The site on this excisionase family DNA binding protein from Nonomuraea asks a binder to satisfy two kinds of chemistry at once. Its largely helical surface is rich in arginines, yet it also presents nonpolar side chains, small serines and a glutamate, so charge and shape both have to be accommodated. The binder is an antibody Fv. All structures and binding effects described here come from computation, not experiment.

Target sequence: MTAPALIHSRRLYRVCEAMRLLSLSRSVIYELIRSGRLRSVTQGRTRLIPASAIDDYIALLEREAS

Starting design: VH: EVQLVESGGGLVQPGGSLRLSCAASGFSISFDDMHWVRQAPGKGLEWVASIDIEIGDTSYADSVKGRFTISADTSKNTAYLQMNSLRAEDTAVYYCAREYFEEDEYGDYTLDVYWGQGTLVTVSS VL: DIQMTQSPSSLSASVGDRVTITCRASQSILILVAWYQQKPGSAPSLLIYSTSNLASGVPSRFSGSRSGTDFTLTISSLQPEDFATYYCQQQYKVNTWTFGQGTKVEIK

Structure prediction before any mutation:
Amino acid sequence: MTAPALIHSRRLYRVCEAMRLLSLSRSVIYELIRSGRLRSVTQGRTRLIPASAIDDYIALLEREAS
Amino acid sequence: EVQLVESGGGLVQPGGSLRLSCAASGFSISFDDMHWVRQAPGKGLEWVASIDIEIGDTSYADSVKGRFTISADTSKNTAYLQMNSLRAEDTAVYYCAREYFEEDEYGDYTLDVYWGQGTLVTVSS
Amino acid sequence: DIQMTQSPSSLSASVGDRVTITCRASQSILILVAWYQQKPGSAPSLLIYSTSNLASGVPSRFSGSRSGTDFTLTISSLQPEDFATYYCQQQYKVNTWTFGQGTKVEIK
């Protein structure tokens, strides 16, 4: 699988890329951003999601599942 | 004014093919999600296919996988549904729909879903 | 696969009545349910997204709520123009839509 290596080397992702990484719909991603559960930054007109935000979100899900 | 106009419907025999078009005006489809939804006479809505045009990802309902192909041509601002190996149960009005997210500077968003008027596909011997 | 089970399949009510339509998701989908209105001979139109947000131009008599996997569309005071079929829809699963079966609202 080549996608994990590319993901590992990147620090910022577009919304559409975060959808792939998390297997979530665009609606879910925007709701997570709105609710503060997924951090994002804006560069110009582009909304980007830091790799650390993805990691923190996954950790949040793991805590809530317990 | 945002408009979606479907075309390409008609009468076709079982096993035949049709290509539906969804011509968009008043916006560019390059950054939107586009969907096909069908409605058999007197029945409810059934999702058929989706495309995320920005990255080219597509998805299909199980009932049409392997027979239908969704695509888009951004230079013509048009989405398509290629329908092959048509069956009587594919008879329906086919709608295209635009899913559009608009966000503000605070991270809030609104969702709009615009629908075309539909095009009728009849599959009959 | 996510199933959306909508009830009732039809109802009759008078102008001014409070009308409630329910949609149950077969699994957790967070708040990600939309509601559509479809009048005879017309395409559907968006009423509500993300459980409770009104789409542009939708009157405030429409509202939505959630309890777990049960989602509710409410019309607080039914008007003659609300005679239509209503569908719930999940938008949780990536690049997939699932509609409920529809509820036909008939005015007595």
């Amino acid at each position: 699988m080549t996608a994990p290596a590319l993901i590992h080397s990147r620090r910022l992702y577009r919304v559409c890329e975060a959808m792939r990484l998390l297997s979530l719909s665009r609606s879910v991603i925007y709701e997570l951003i709105r609710s503060g559960r997924l951090r994002s930054v804006t560069q110009g007109r582009t909304r980007l999601i830091p790799a650390s935000a993805i990691d923190d979100y996954i950790a949040l899900l793991e805590r809530e599942a317990s | 004014e945002v408009q979606l106009v479907e075309s390409g419907g008609g009468l076709v025999q079982p096993g035949g093919s049709l290509r539906l078009s969804c011509a968009a005006s008043g916006f560019s489809i390059s950054f939107d999600d586009m969907h096909w939804v069908r409605q058999a006479p007197g029945k409810g809505l059934e999702w058929v296919a989706s495309i995320d045009i920005e990255i080219g990802d597509t998805s299909y309902a199980d009932s049409v996988k392997g027979r239908f192909t969704i695509s888009a041509d951004t230079s013509k601002n048009t989405a398509y549904l290629q329908m092959n190996s048509l069956r009587a149960e594919d008879t329906a009005v086919y709608y295209c729909a635009r899913e559009y997210f608009e966000e503000d500077e605070y991270g809030d968003y609104t969702l709009d879903v615009y629908w075309g008027q539909g095009t009728l596909v009849t599959v009959s011997s | 696969d996510i199933q959306m089970t909508q009830s009732p399949s039809s109802l009759s009510a008078s102008v001014g009545d409070r009308v409630t339509i329910t949609c149950r998701a077969s699994q957790s989908i967070l708040i990600l349910v939309a509601w559509y209105q479809q009048k005879p001979g017309s395409a559907p139109s968006l009423l509500i997204y993300s459980t409770s947000n009104l789409a542009s131009g939708v009157p405030s008599r429409f509202s939505g709520s959630r309890s777990g996997t049960d989602f509710t569309l409410t019309i607080s005071s039914l008007q003659p123009e609300d005679f239509a079929t209503y569908y719930c829809q999940q938008q949780y699963k990536v690049n997939t839509w699932t509609f409920g079966q529809g509820t036909k609202v008939e005015i007595k």

Binder residues carry HC or LC, for heavy or light chain, and are numbered sequentially along each chain. Residues without a prefix belong to the target.

At the start, HC D33 and HC D52 form salt bridges with R26, while HC E54, HC D57 and HC E103 pair with R14, R20 and R47, respectively. Aromatic side chains of CDR-H3 lie against Y30, and the light chain covers S23 through V28, along with E31.

## Variant 1: HC Y109E / LC V94P

This variant is a poorer predicted binder than the starting design. HC Y109, in CDR-H3, originally rests against Y30 and R34, and LC V94, in CDR-L3, against S23, L24 and S25. The mutated Fv cannot be placed reliably on the target, so its contacts are unknown. Losing the ring or constraining the loop with proline could each be responsible.

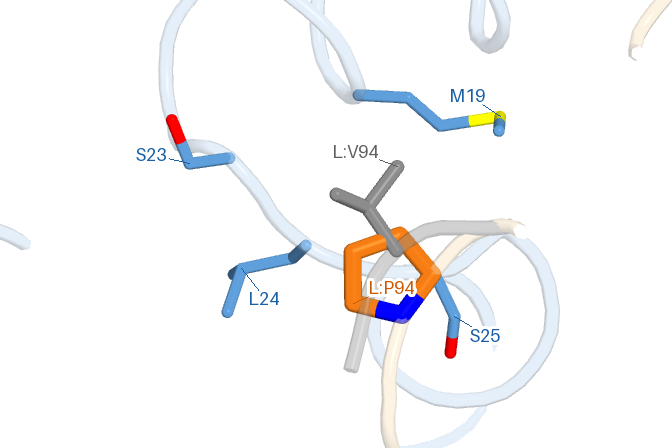
LC V94P near the target's M19, S23, L24 and S25, with the old side chain gray, the new one orange and target residues blue. In every panel, a dashed line is a polar contact in that particular model; some don't hold up in repeat predictions, and the text doesn't count them.

## Variant 2: HC D33R / LC N95A

The pair comes out behind in the prediction. HC D33, in CDR-H1, normally pairs with R26, whereas LC N95, in CDR-L3, has no persistent target contact. No dependable binding geometry emerges. Placing arginine opposite arginine is the likelier culprit, although the alanine is not tested separately.

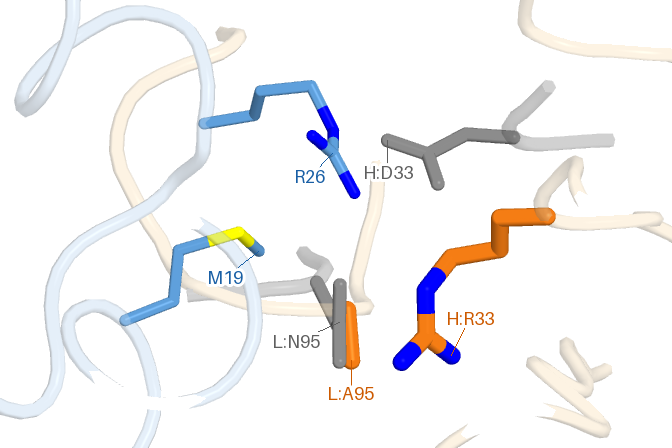
HC D33R and LC N95A, with the target's M19 and R26.

## Variant 3: HC E54R

This charge reversal is predicted to be deleterious. The CDR-H2 glutamate forms a salt bridge with R14 and touches C16; with arginine there, the arrangement of the complex becomes uncertain. An attraction to R14 has probably turned into a repulsion.

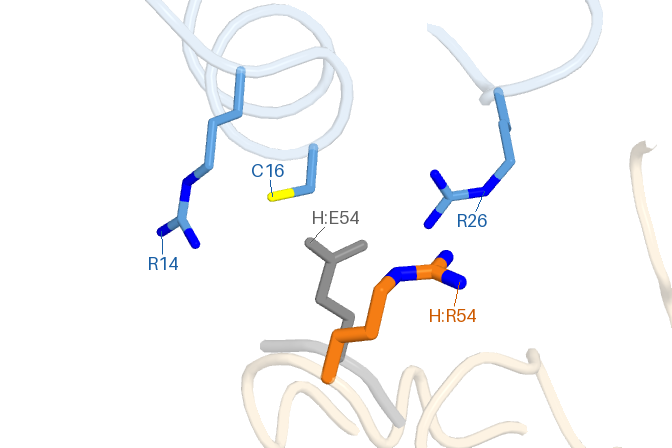
HC E54R beside the target's R14, C16 and R26.

## Variant 4: HC I55Y / HC Y109R

The double mutant is inferior by the score. It replaces the CDR-H2 isoleucine that sits against C16 with a bulkier ring, and removes the ring lying on Y30 and R34. The model finds no convincing placement, and this variant alone cannot apportion the blame.

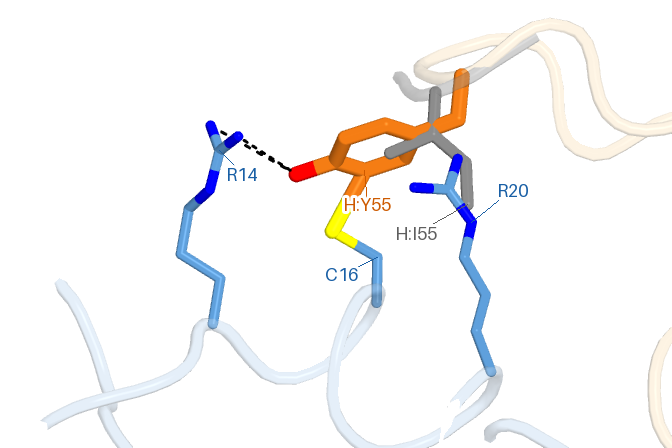
HC I55Y with the target's R14, C16 and R20.

## Variant 5: HC Y109R

On its own, this mutation also gives a poorer predicted binder, again without a trustworthy complex. It is therefore enough to cause a loss, and the effect of HC I55Y remains unknown. Arginine may be a poor substitute for tyrosine's broad face against Y30 and R34. The starting design is still the best design so far.

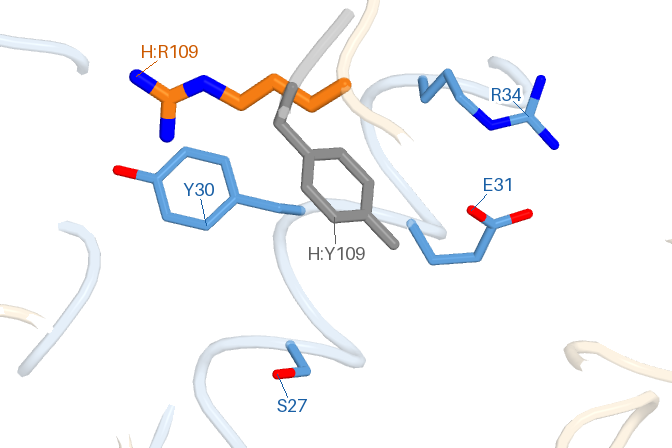
HC Y109R among the target's S27, Y30, E31 and R34.

## Variant 6: LC L32F

The variant comes out far ahead in the prediction and becomes the best design so far. Leucine at this CDR-L1 position touches S27 and V28; phenylalanine keeps both and extends to E31. The larger, flat side chain plausibly covers this stretch of helix more completely. Elsewhere, LC Y92 adds a hydrogen bond between its backbone and that of S25, and HC E54 nestles against R14, while LC V94 loses touch with S25.

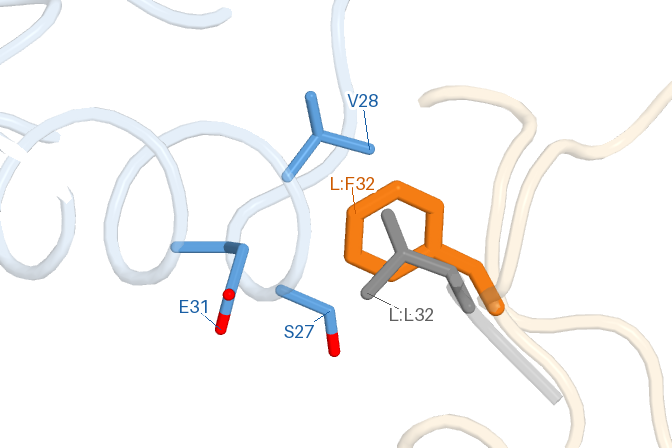
LC L32F against the target's S27, V28 and E31.

## Variant 7: HC Y109Q

Glutamine here is predicted to be strongly deleterious. In the best design so far, the tyrosine lies against Y30 and R34 and also hydrogen-bonds to E31. Glutamine could in principle make such a bond, but the variant yields no reliable complex. Acidic, basic and neutral replacements have all appeared in losing variants, which suggests that the ring itself matters.

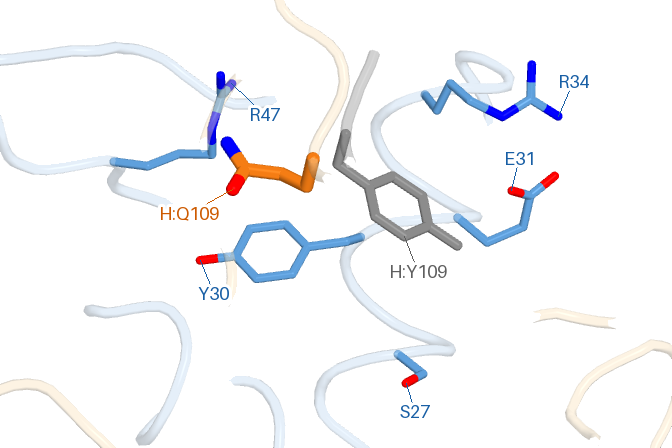
HC Y109Q with the target's S27, Y30, E31, R34 and R47.

## Variant 8: HC D57F

The mutation is predicted to be roughly neutral and is not kept. The CDR-H2 aspartate's salt bridge with R20 gives way to a phenyl ring resting on the same arginine, and HC I55 now touches R20 too. Arginine offers a flat head and a hydrocarbon stem as well as a charge, so close contact may compensate for the lost ion pair.

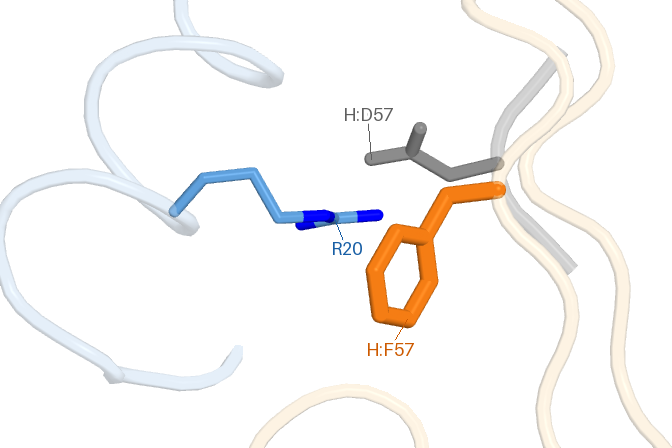
HC D57F next to the target's R20.

## Variant 9: LC Q91S / LC Y92Q

These CDR-L3 mutations produce a poorer predicted binder. Both positions retain their backbone hydrogen bonds with S25, but glutamine lacks the tyrosine's contact with V28. LC L30 picks up V28, while LC I31 loses E31, LC F32 loses S27 and LC V94 loses L24. The light chain's fit seems to loosen, though neither mutation can be singled out.

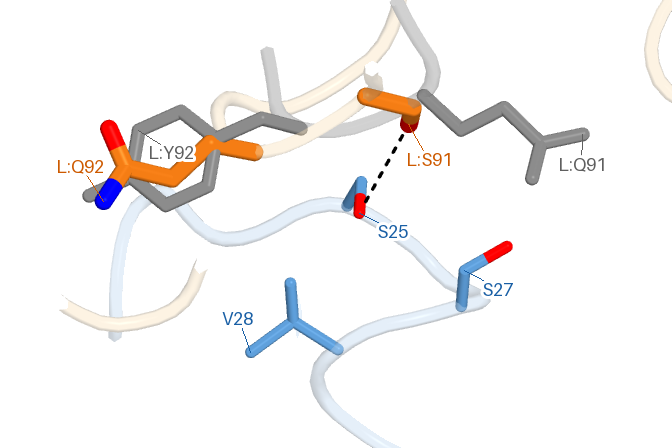
LC Q91S and LC Y92Q near the target's S25, S27 and V28.

## Variant 10: LC V94I

Isoleucine is superior by the score, and it joins LC L32F in the best design so far. Valine in this background touches M19, S23 and L24, and isoleucine has the same partners. No new contact explains the gain; the extra carbon may simply fill this largely nonpolar patch better.

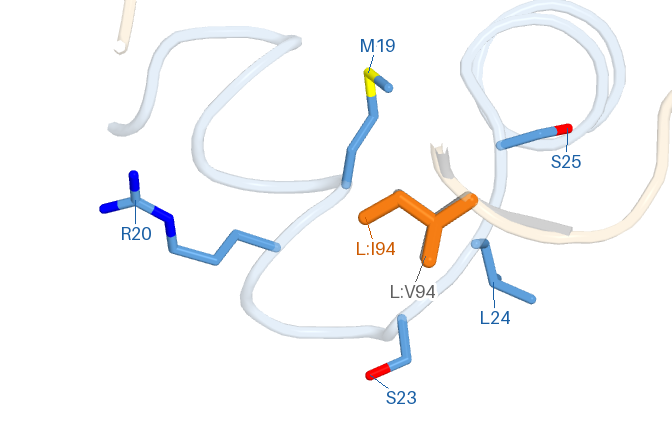
LC V94I with the target's M19, R20, S23, L24 and S25.

## Variant 11: LC I29G

This CDR-L1 mutation comes out behind in the prediction. Neither residue contacts the target consistently, yet the neighbors shift: LC I31 loses E31, LC F32 loses S27 and LC Y92 loses V28. A new salt bridge from HC D108 to R34 and a contact from LC S50 to E31 do not make up the difference. The isoleucine probably supports the loop's shape, which flexible glycine would do poorly.

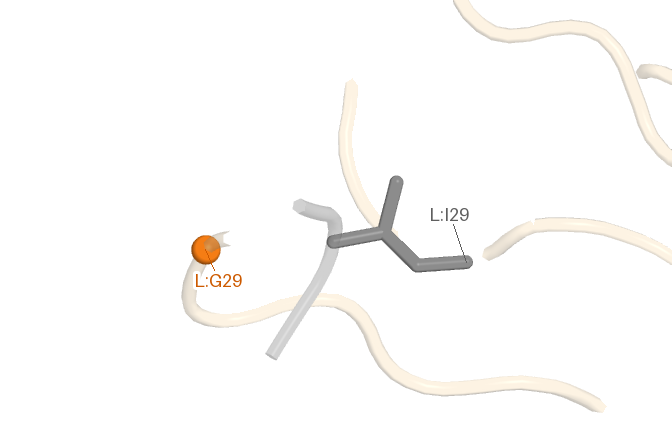
LC I29G, with the old binder laid onto the new pose and no target residue close enough to be drawn.

## Variant 12: HC F101M

The methionine variant is a much poorer predicted binder. Both side chains at this CDR-H3 position meet R26, S27 and Y30, so the contacts alone do not account for the drop. A rigid ring may fit between the arginine and tyrosine in a way that a flexible chain cannot, even a hydrophobic one.

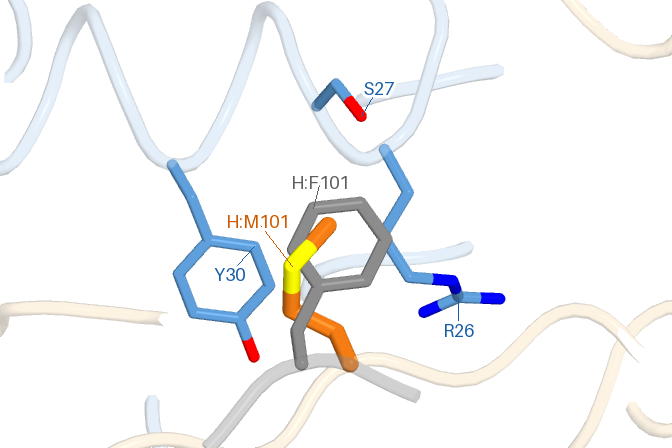
HC F101M against the target's R26, S27 and Y30.

## Variant 13: LC I94E

By the score, this variant is far inferior. Glutamate keeps isoleucine's contacts with S23 and L24 but loses M19, and HC Y109 no longer leans on E31. A carboxylate is costly to strip of water and gains no salt bridge here, consistent with a patch that prefers hydrocarbon despite the target's many arginines.

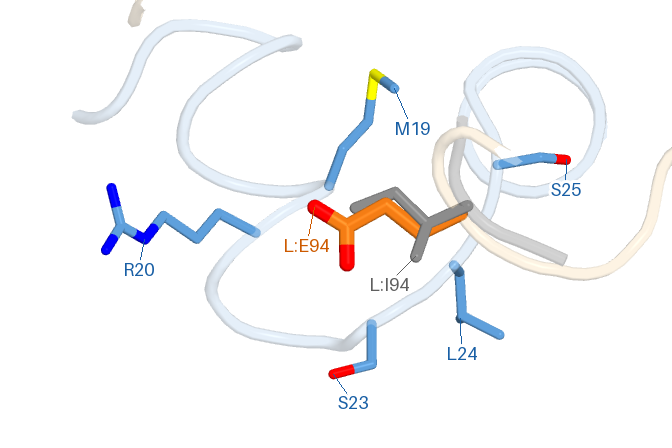
LC I94E with the target's M19, R20, S23, L24 and S25.

## Variant 14: HC D52I / LC Q91D

Together these mutations are predicted to be beneficial, and both enter the best design so far. In CDR-H2, position 52 exchanges its salt bridge with R26 for nonpolar contact with M19. In CDR-L3, LC D91 keeps the backbone hydrogen bond to S25 and adds a hydrogen bond to S27, while LC I94 gains contact with R20. Because HC D33 still pairs with R26, the second acid may be dispensable. Either mutation, or both, could supply the gain.

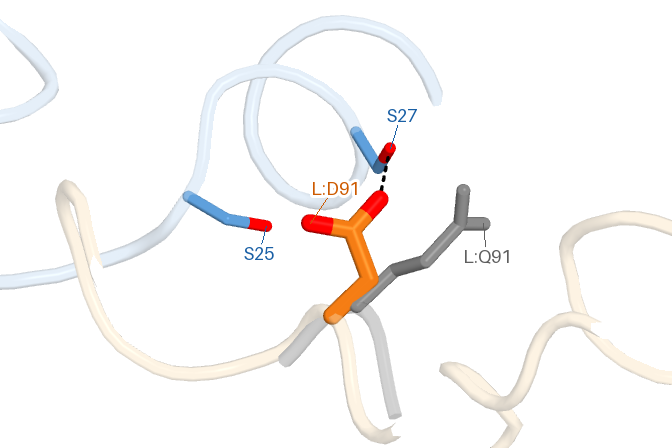
LC Q91D beside the target's S25 and S27.

## Variant 15: LC L30Y

The prediction is essentially unchanged, and the mutation is not carried forward. Neither leucine nor tyrosine at this CDR-L1 position keeps a lasting contact with the target, so the added ring apparently has little to engage.

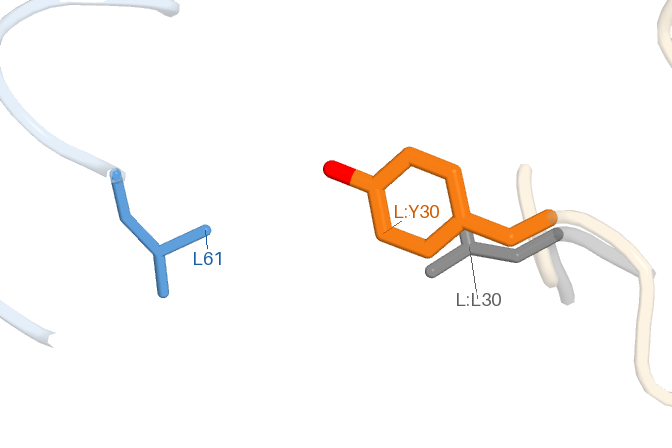
LC L30Y with the target's L61.

## What the predictions favor

The best design overall is variant 14, carrying HC D52I and LC L32F/Q91D/V94I. It is a far better predicted binder than the start, and its interface is modelled with confidence.

Final design: VH: EVQLVESGGGLVQPGGSLRLSCAASGFSISFDDMHWVRQAPGKGLEWVASIIIEIGDTSYADSVKGRFTISADTSKNTAYLQMNSLRAEDTAVYYCAREYFEEDEYGDYTLDVYWGQGTLVTVSS VL: DIQMTQSPSSLSASVGDRVTITCRASQSILIFVAWYQQKPGSAPSLLIYSTSNLASGVPSRFSGSRSGTDFTLTISSLQPEDFATYYCQQDYKINTWTFGQGTKVEIK

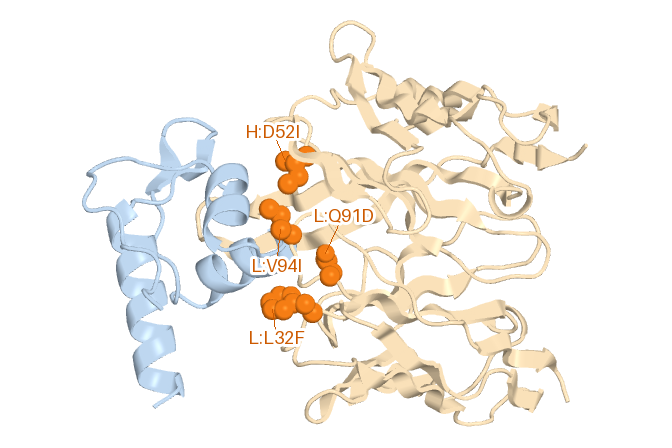
The whole final complex, with the target pale blue, the binder pale orange and side chains that differ from the start as orange spheres.

The predictions favor aromatic rings along the target's R26 to R34 helix: phenylalanine at HC 101 and LC 32, and tyrosine at HC 109. Beside M19 and L24, they favor a branched hydrocarbon, with isoleucine preferred at LC 94 and also present at HC 52. The backbone of LC 91 and LC 92 holds S25, and in the best design LC D91 bonds to S27 while LC Y92 covers V28.

Acids at HC 33, HC 54 and HC 103 meet R26, R14 and R47, although the last is never varied. Some salt bridges appear negotiable, as at HC 52 and HC 57, where a nonpolar contact takes over. The changes to avoid are positive charge facing the arginines, a carboxylate at LC 94, flexible replacements for the CDR-H3 rings, and glycine at LC 29, where a side chain seems to support the interface without touching the target.